Biochemist: What is the lysine that the nanobody surrounds with hydrogen bonds and a salt bridge?

Structural biologist: It sits in a loop of our target, a putative Crp/Fnr family transcriptional regulator from Filomicrobium. All structures and outcomes here come from computational prediction, so real binding may differ.

Biochemist: The target sequence is: MYFDFDHMERLGARSHSFDAGEKIFLQNEHGNVLYVVRTGRVEVITFGKVLEKVGANGIVGEIAFVDGGPRSAAALASEKTDVMVLDKDAFSAIIREDPDFALHVMRVMAERLRRLNLVGHH

The starting nanobody, numbered sequentially rather than by an antibody scheme, is: QVQLVESGGGLVQSGDSLRLSCTASGRIDDSYFMGWYRQAPGKRRELVADIFFDGRKFYADSVKGRFTISRDNTKDTVYLQMNSLKPEDTAVYYCNATDITGGTEYWGKGTQVTVSS

Structure prediction before any mutation:
């Protein structure tokens, strides 16, 4: 999935940068935005384990964004990372012009759900 | 409840070394990230160095090669060895401990480091 990040910004997404080692969000924090990685690498972490490494065009923070609950995992920048930050208004504007973005978010969620089931979390 | 106590700050000359330490007074284990941040007057607090839960160490570009973070065997204490200090390293240095699983973050009260030319 390829994104036009300049177009996202025109539709209300914000740019933000994280240094290597910086925390993007912690598990159980409240957050109402999702992040699209423009460059760099984000590690999704829970229970002291890296669940996923997310590179360019990847998404983090989608679960709390969608369901209104707290963050289900932590997200950490493992290198210098630039992201687009999407609130509900920006997300709505983007999917109105490109519905495939919504399908991409759903696909990411499905893949993560399958990984949690395979890890055998009880 | 975790409390973090920093020590080792002080006034030194350019080129000198200092060693900061931060000790947790409470339960802390391998799942905690520990690290050092600093804040100079009129600036935002910035990450200096941290140790991830898996032992990986990260450093701000401005301190790479001069500063070394380490953690003792009990995991209660983190150190910052600061070599070749510069006036621009002058700041209050804060210890941070983060329970990544529980989402809890603790901060120390800070220790002043002042580097004169």
């Amino acid at each position: 999935m390829y994104f036009d990040f300049d177009h996202m910004e025109r539709l209300g997404a914000r740019s933000h940068s994280f240094d290597a080692g910086e925390k993007i969000f912690l598990q159980n924090e409240h957050g109402n935005v999702l992040y699209v990685v423009r460059t760099g690498r984000v590690e999704v972490i829970t229970f002291g384990k890296v669940l996923e490494k997310v590179g360019a065009n990847g998404i983090v923070g989608e679960i709390a964004f969608v369901d209104g609950g707290p963050r289900s995992a932590a997200a950490l920048a493992s290198e210098k990372t630039d992201v687009m930050v999407l609130d509900k208004d920006a997300f709505s504007a983007i999917i109105r012009e490109d519905p495939d973005f919504a399908l991409h978010v759903m696909r990411v969620m499905a893949e993560r759900l399958r990984r949690l089931n395979l890890v055998g979390h009880h | 409840q975790v409390q973090l106590v920093e020590s080792g700050g002080g006034l030194v000359q350019s080129g000198d070394s200092l060693r900061l330490s931060c000790t947790a007074s409470g339960r802390i284990d391998d799942s905690y990230f520990m690290g050092w941040y600093r804040q100079a007057p009129g600036k935002r607090r910035e990450l200096v160095a941290d140790i991830f839960f898996d032992g990986r160490k990260f450093y701000a570009d401005s301190v790479k090669g001069r500063f070394t973070i380490s953690r003792d065997n009990t995991k209660d204490t983190v150190y910052l060895q600061m070599n070749s200090l510069k006036p621009e390293d002058t700041a209050v240095y804060y210890c941070n401990a983060t329970d990544i699983t529980g989402g809890t973050e603790y901060w120390g009260k800070g220790t002043q480091v002042t580097v004169s030319s």

How do they meet?

Structural biologist: That lysine, target Lys23, touches the binder's Phe33, Asn96, Thr98 and Glu105. Nearby, target Ile45, Ala74 and Leu76 form a hydrophobic patch on strands, covered by binder CDR2 and CDR3. Each round alters the template, the best binder so far.

Biochemist: Do Phe52 to His and Gly102 to Asp favour or disfavour binding?

Structural biologist: They strongly disfavour it in the prediction. Phe52, in CDR2, lies against target Leu76, while Gly102, in CDR3, grazes target Gln27 and Asn28. The variant has no reliable pose. A polar ring may suit leucine poorly, but either change could be responsible.

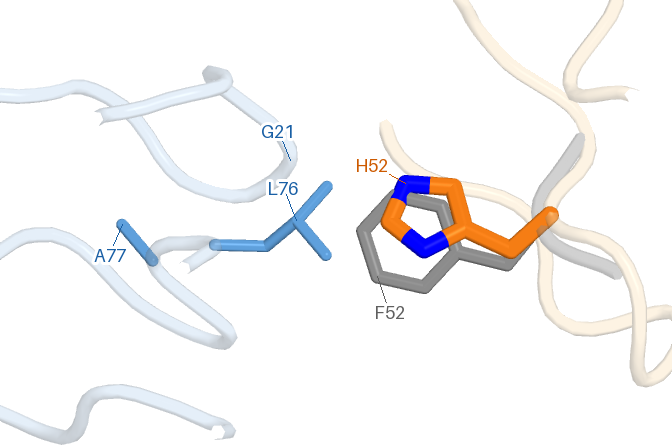
Phe52 to His near target Gly21, Leu76 and Ala77, with the old side chain gray, the new one orange and target residues blue. Here and below, any dashes link polar atoms that lie close in one sampled model; a bond that most other predictions lack is treated as absent in the text.

Biochemist: Do Arg56 to Gly and Gly103 to Tyr bring stronger binding?

Structural biologist: No, predicted binding weakens sharply, and the placement becomes uncertain. Glycine cannot keep the salt bridge from CDR2's Arg56 to target Glu43. Tyrosine also adds bulk where Gly103 skims target Leu26 and Gln27, so both are suspects.

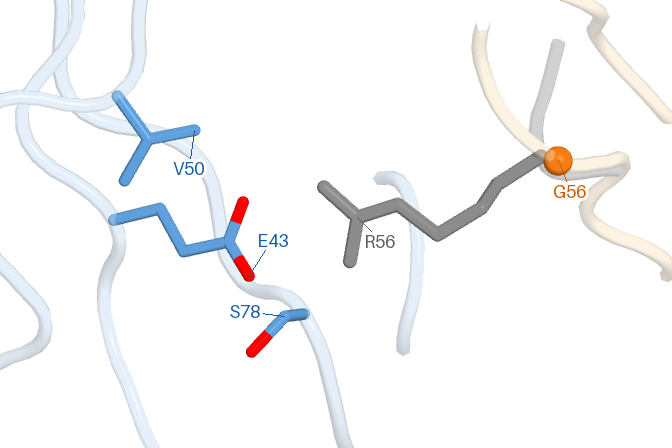
Arg56 to Gly, laid onto the earlier pose, with target Glu43, Val50 and Ser78.

Biochemist: Does the Thr98 to Ala variant bind less well?

Structural biologist: No, it is predicted to bind better and becomes the template. This CDR3 position loses its hydrogen bond to target Lys23 but still rests against that lysine and Leu26. Perhaps a small side chain fits more comfortably, while other polar partners satisfy the charge.

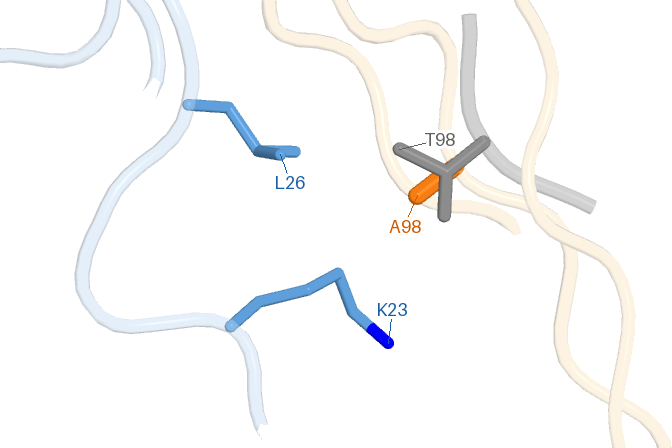
Thr98 to Ala beside target Lys23 and Leu26.

Biochemist: Are Ala98 to Met and Ile100 to Phe harmful or helpful?

Structural biologist: Very harmful, by the prediction. In the template, Ala98 nestles against target Lys23 and Leu26, and Ile100 makes a backbone hydrogen bond with target Gln27. With both enlarged, no convincing complex emerges, possibly because they crowd CDR3 off the surface.

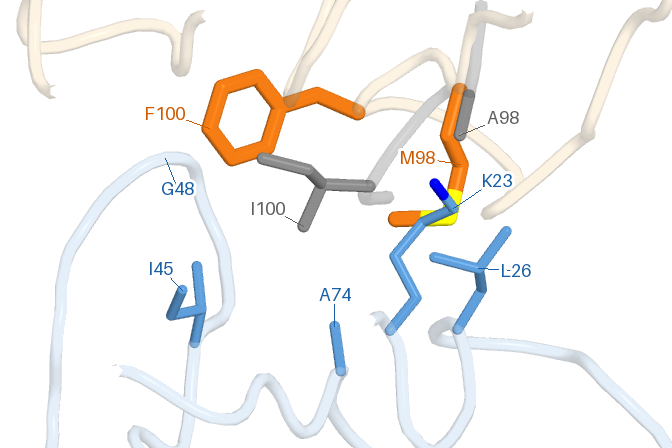
Ile100 to Phe and Ala98 to Met, laid onto the earlier pose, with target Lys23, Leu26, Ile45, Gly48 and Ala74.

Biochemist: Is Phe58 to Asn tolerated without loss of affinity?

Structural biologist: No, much of the predicted affinity goes. This CDR2 ring covers target Ala20, Gly21 and Ser78, small residues that leave room for a flat face. Asparagine probably cannot supply that coverage, and the binder finds no dependable position.

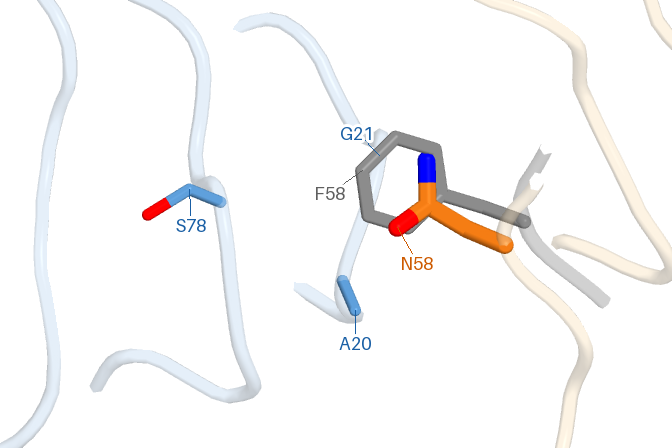
Phe58 to Asn near target Ala20, Gly21 and Ser78.

Biochemist: Is Asp30 to Ile with Ile100 to Leu an improvement or a regression?

Structural biologist: A predicted improvement, and both are carried forward. Position 30, in CDR1, makes no lasting contact either way. Leu100 only brushes target Gln27, where isoleucine had a backbone hydrogen bond, and Ala98 loses its packing on target Lys23. The contacts don't explain the gain.

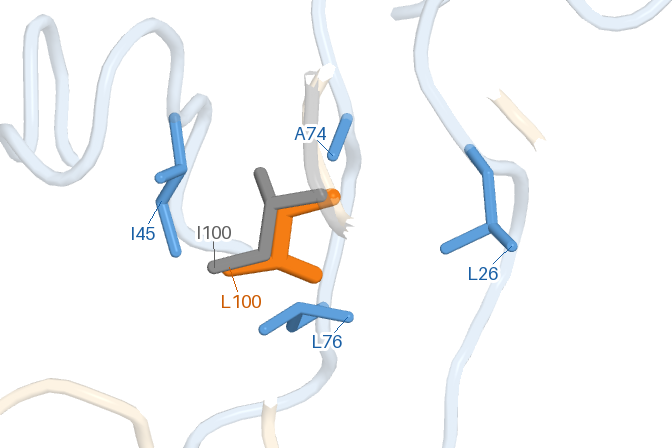
Ile100 to Leu among target Leu26, Ile45, Ala74 and Leu76.

Biochemist: What do Phe52 to Leu and Phe53 to Tyr do to binding?

Structural biologist: They are expected to disfavour it. Leu52 keeps target Leu76 but loses Gly21. Tyr53 gains a hydrogen bond to the backbone of target Gly48 but gives up Ile45. The lost nonpolar packing may outweigh the new bond.

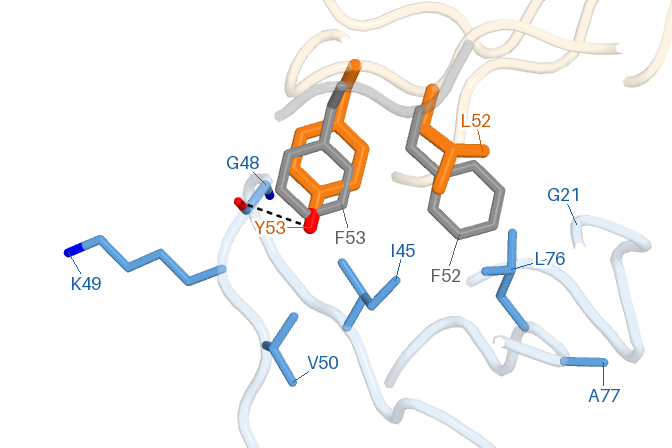
Phe53 to Tyr and Phe52 to Leu with target Gly21, Ile45, Gly48, Lys49, Val50, Leu76 and Ala77.

Biochemist: Does Phe53 to Tyr with Lys57 to Ala strengthen binding?

Structural biologist: No, modelled binding is far weaker, with no trustworthy pose. Phe53 lies on target Ile45 and Gly48, where a hydroxyl may be awkward. Lys57 has no consistent target contact, though it could support CDR2 indirectly.

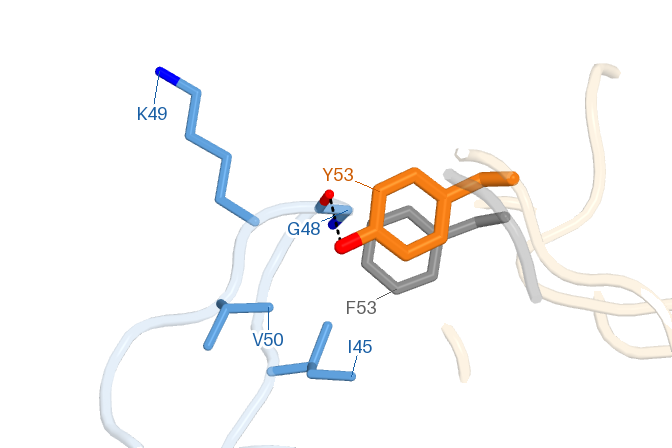
Phe53 to Tyr near target Ile45, Gly48, Lys49 and Val50.

Biochemist: Does Ser31 to Asn bind less well than the template?

Structural biologist: Yes, less well in the prediction. The CDR1 serine makes no regular contact, and asparagine just reaches target Phe47 and Gly48. So light a touch doesn't account for the decline.

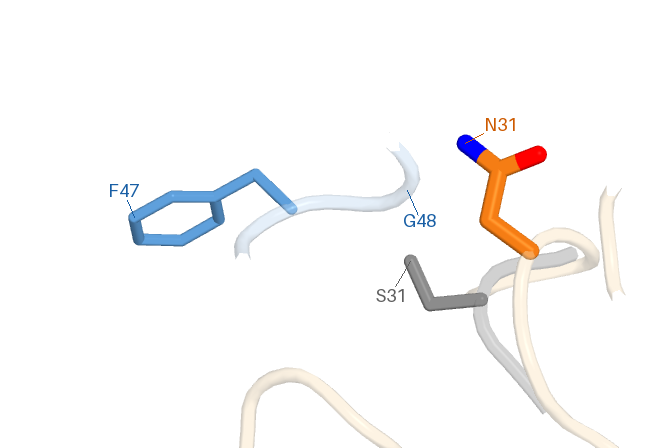
Ser31 to Asn beside target Phe47 and Gly48.

Biochemist: Is Ser31 to Asn together with Phe33 to Leu harmful or helpful?

Structural biologist: Helpful, as computed, and the pair enters the template. Asn31 again grazes target Phe47 and Gly48. Leu33, also in CDR1, stays on target Lys23 but releases Leu76. Binder Phe58 picks up that leucine, Phe52 moves from target Gly21 to Ile45, Phe53 loses its packing, and Ala98 regains the lysine. Since Asn31 alone fares worse, I infer that the smaller Leu33 lets the interface resettle, perhaps in cooperation with it.

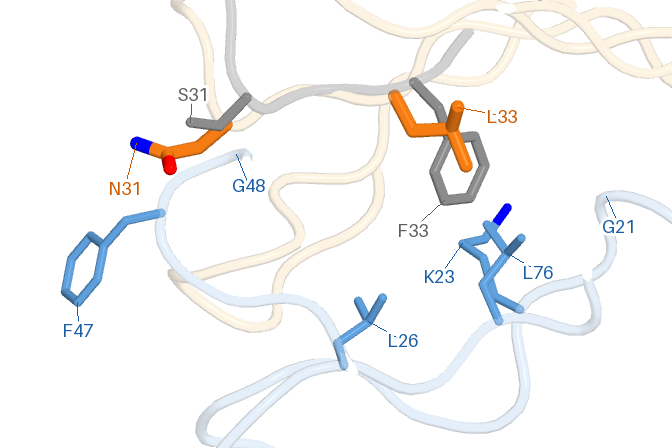
Phe33 to Leu and Ser31 to Asn with target Gly21, Lys23, Leu26, Phe47, Gly48 and Leu76.

Biochemist: Are Thr101 to Leu and Thr104 to Lys tolerated?

Structural biologist: Yes, predicted affinity even improves, so both stay. Leu101, in CDR3, gives up threonine's hydrogen bond to the backbone of target Phe47, retains the packing there and the backbone bond to Asn28, and adds packing on Gln27. Position 104 hardly touches target Leu26 before or after. Broader nonpolar contact is a plausible cause, but neither change is isolated.

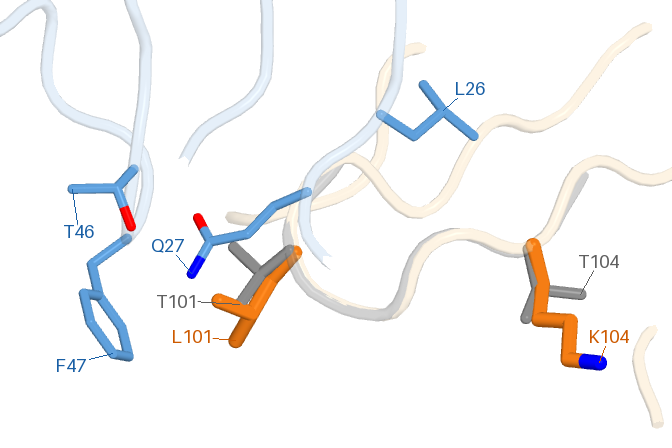
Thr101 to Leu and Thr104 to Lys with target Leu26, Gln27, Thr46 and Phe47.

Biochemist: Are Asn31 to Tyr and Glu105 to Trp a step forward or back?

Structural biologist: A long step back in predicted binding. In this template Asn31 hydrogen-bonds to the backbone of target Gly48; tyrosine instead leans on Phe47 and Gly48. Trp105, in CDR3, spreads over target Lys23, Leu26 and Glu29, hydrogen-bonding to the last, but forfeits the salt bridge to the lysine. Binder Asp50 takes up that pairing, apparently without making up for the losses.

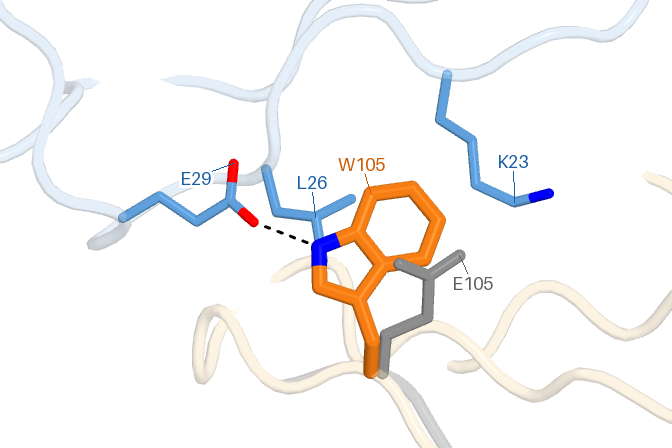
Glu105 to Trp near target Lys23, Leu26 and Glu29.

Biochemist: Does Phe52 to Leu alone favour binding?

Structural biologist: It disfavours binding in the model. Phenylalanine spans target Ile45 and Leu76, whereas leucine holds neither steadily. Hydrophobicity alone seems insufficient without the ring's reach.

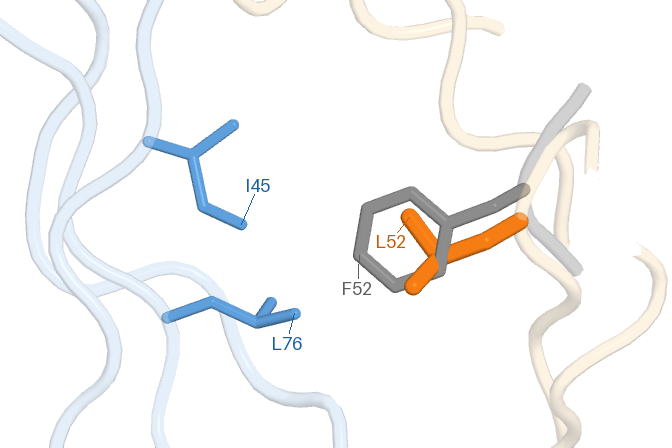
Phe52 to Leu beside target Ile45 and Leu76.

Biochemist: Do Leu33 to Gln and Ala98 to Tyr give stronger binding?

Structural biologist: No, predicted binding falls steeply, and no pose is convincing. Both template residues press against target Lys23, whose stem is nonpolar. Glutamine adds polarity there and tyrosine adds bulk, and either could spoil the fit.

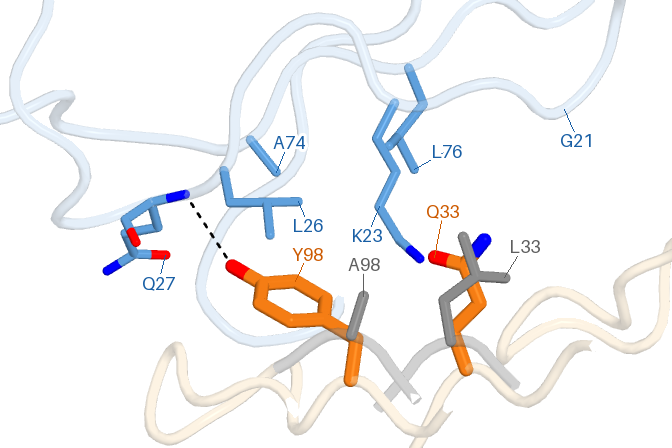
Ala98 to Tyr and Leu33 to Gln with target Gly21, Lys23, Leu26, Gln27, Ala74 and Leu76.

Biochemist: Does Asn31 to Tyr with Leu100 to Ile bind less well?

Structural biologist: Yes, it is expected to. Tyr31 again trades the hydrogen bond to target Gly48 for packing. Ile100 keeps the backbone bond with target Gln27 but loses the contact with Ala74 that leucine makes in this template. The milder setback hints that Trp105 contributes to the earlier, larger one.

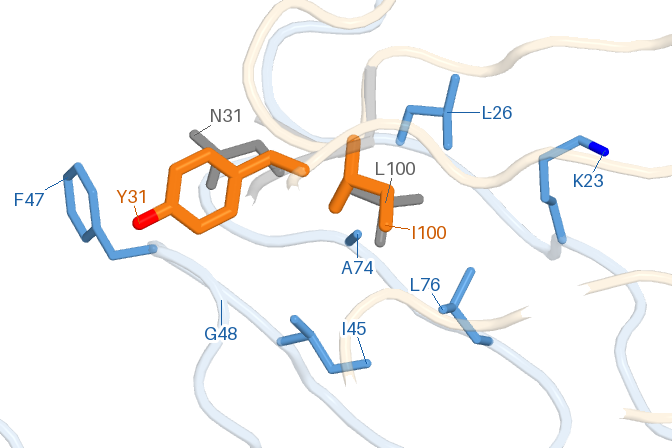
Leu100 to Ile and Asn31 to Tyr with target Lys23, Leu26, Ile45, Phe47, Gly48, Ala74 and Leu76.

Biochemist: Is Leu100 to Ile harmful or helpful by itself?

Structural biologist: Harmful, the prediction says. Contact with target Ala74 goes again, as does Asn31's hydrogen bond. Binder Phe53 replaces Phe52 on target Ile45, and Phe58 leaves target Leu76. Leucine branches farther from the backbone, which probably helps it reach the alanine.

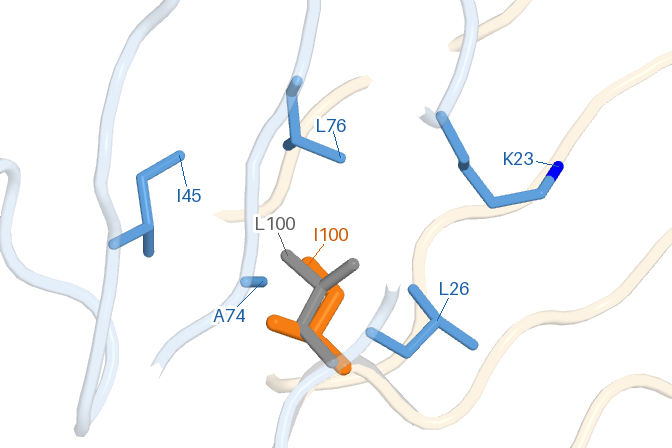
Leu100 to Ile among target Lys23, Leu26, Ile45, Ala74 and Leu76.

Biochemist: Can the binder take Phe58 to Leu and Glu105 to Ser without losing affinity?

Structural biologist: No, the computed loss is large, and the pose is unresolved. The pair removes the ring over target Ala20, Gly21, Leu76 and Ser78 along with the salt bridge to Lys23. Their shares cannot be separated.

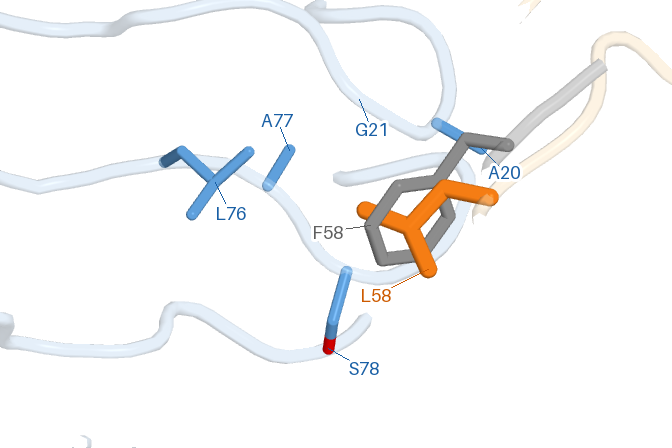
Phe58 to Leu near target Ala20, Gly21, Leu76, Ala77 and Ser78.

Biochemist: Is Asp50 to Gly with Arg56 to Gly an improvement or a regression?

Structural biologist: A severe predicted regression, without a credible pose. Asp50's contact with target Gly21 and Arg56's salt bridge to target Glu43 both depend on side chains that glycine lacks. The glycines may also loosen CDR2.

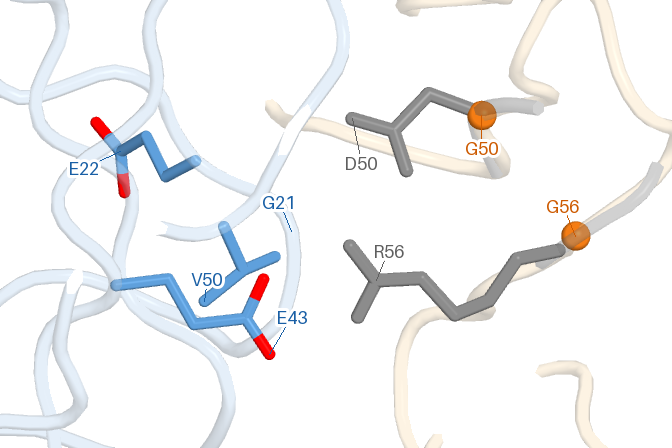
Arg56 to Gly and Asp50 to Gly, laid onto the earlier pose, with target Gly21, Glu22, Glu43 and Val50.

Biochemist: Do Ile30 to Leu and Gly102 to Asp favour or disfavour binding?

Structural biologist: They are predicted to disfavour it. Leu30 loses a faint touch on target Gly48, while Asp102 gains a backbone hydrogen bond to target Asn28. Elsewhere Asn31 loses its bond, and binder Phe52 and Phe58 slip off target Ile45 and Leu76 respectively. That rearrangement may cost more than the new bond returns.

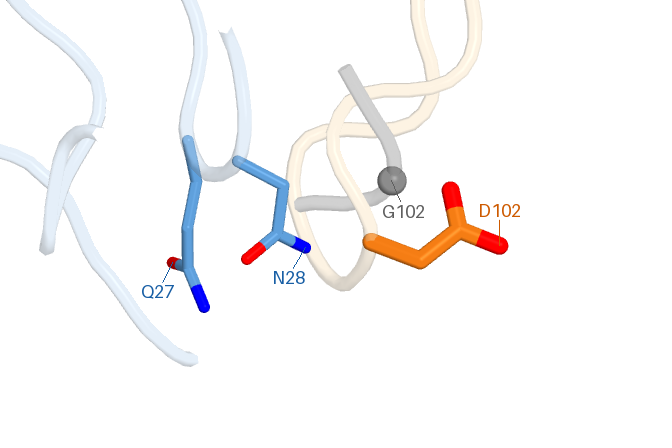
Gly102 to Asp beside target Gln27 and Asn28.

Biochemist: Which design comes out best overall?

Structural biologist: The template carrying Ile30, Asn31, Leu33, Ala98, Leu100, Leu101 and Lys104. It is predicted to bind far better than the start, with a confidently modelled interface.

Its sequence is: QVQLVESGGGLVQSGDSLRLSCTASGRIDINYLMGWYRQAPGKRRELVADIFFDGRKFYADSVKGRFTISRDNTKDTVYLQMNSLKPEDTAVYYCNAADLLGGKEYWGKGTQVTVSS

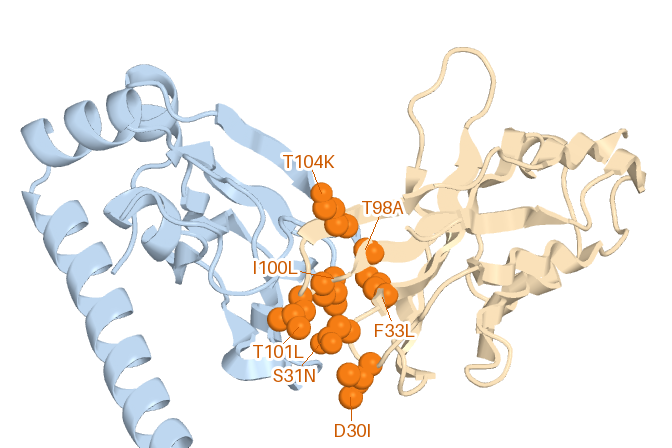
The final complex, with the target pale blue, the binder pale orange and side chains that differ from the start as orange spheres.

Biochemist: So what does this target want from a binder?

Structural biologist: The predictions favor enclosing target Lys23, with compact nonpolar Leu33 and Ala98 against it and Tyr37, Asn96 and Glu105 as polar partners. They favor phenylalanine at binder position 52 over target Ile45 and Leu76, and at 58 over the flat Ala20 and Gly21 loop, with Arg56 paired to target Glu43.

In CDR3, they favor Leu100 reaching target Ala74, Leu101 against target Phe47, and backbone hydrogen bonds from positions 100, 101 and 103 to target Gln27 and Asn28. Asn31 bonds to target Gly48, but appears in improved designs only alongside Leu33.

The clearest things to avoid are shrinking Phe52, making Phe58 small and polar, and putting isoleucine back at 100. Bulk at 98 and removal of either salt bridge also look unfavourable, though that evidence comes only from paired changes.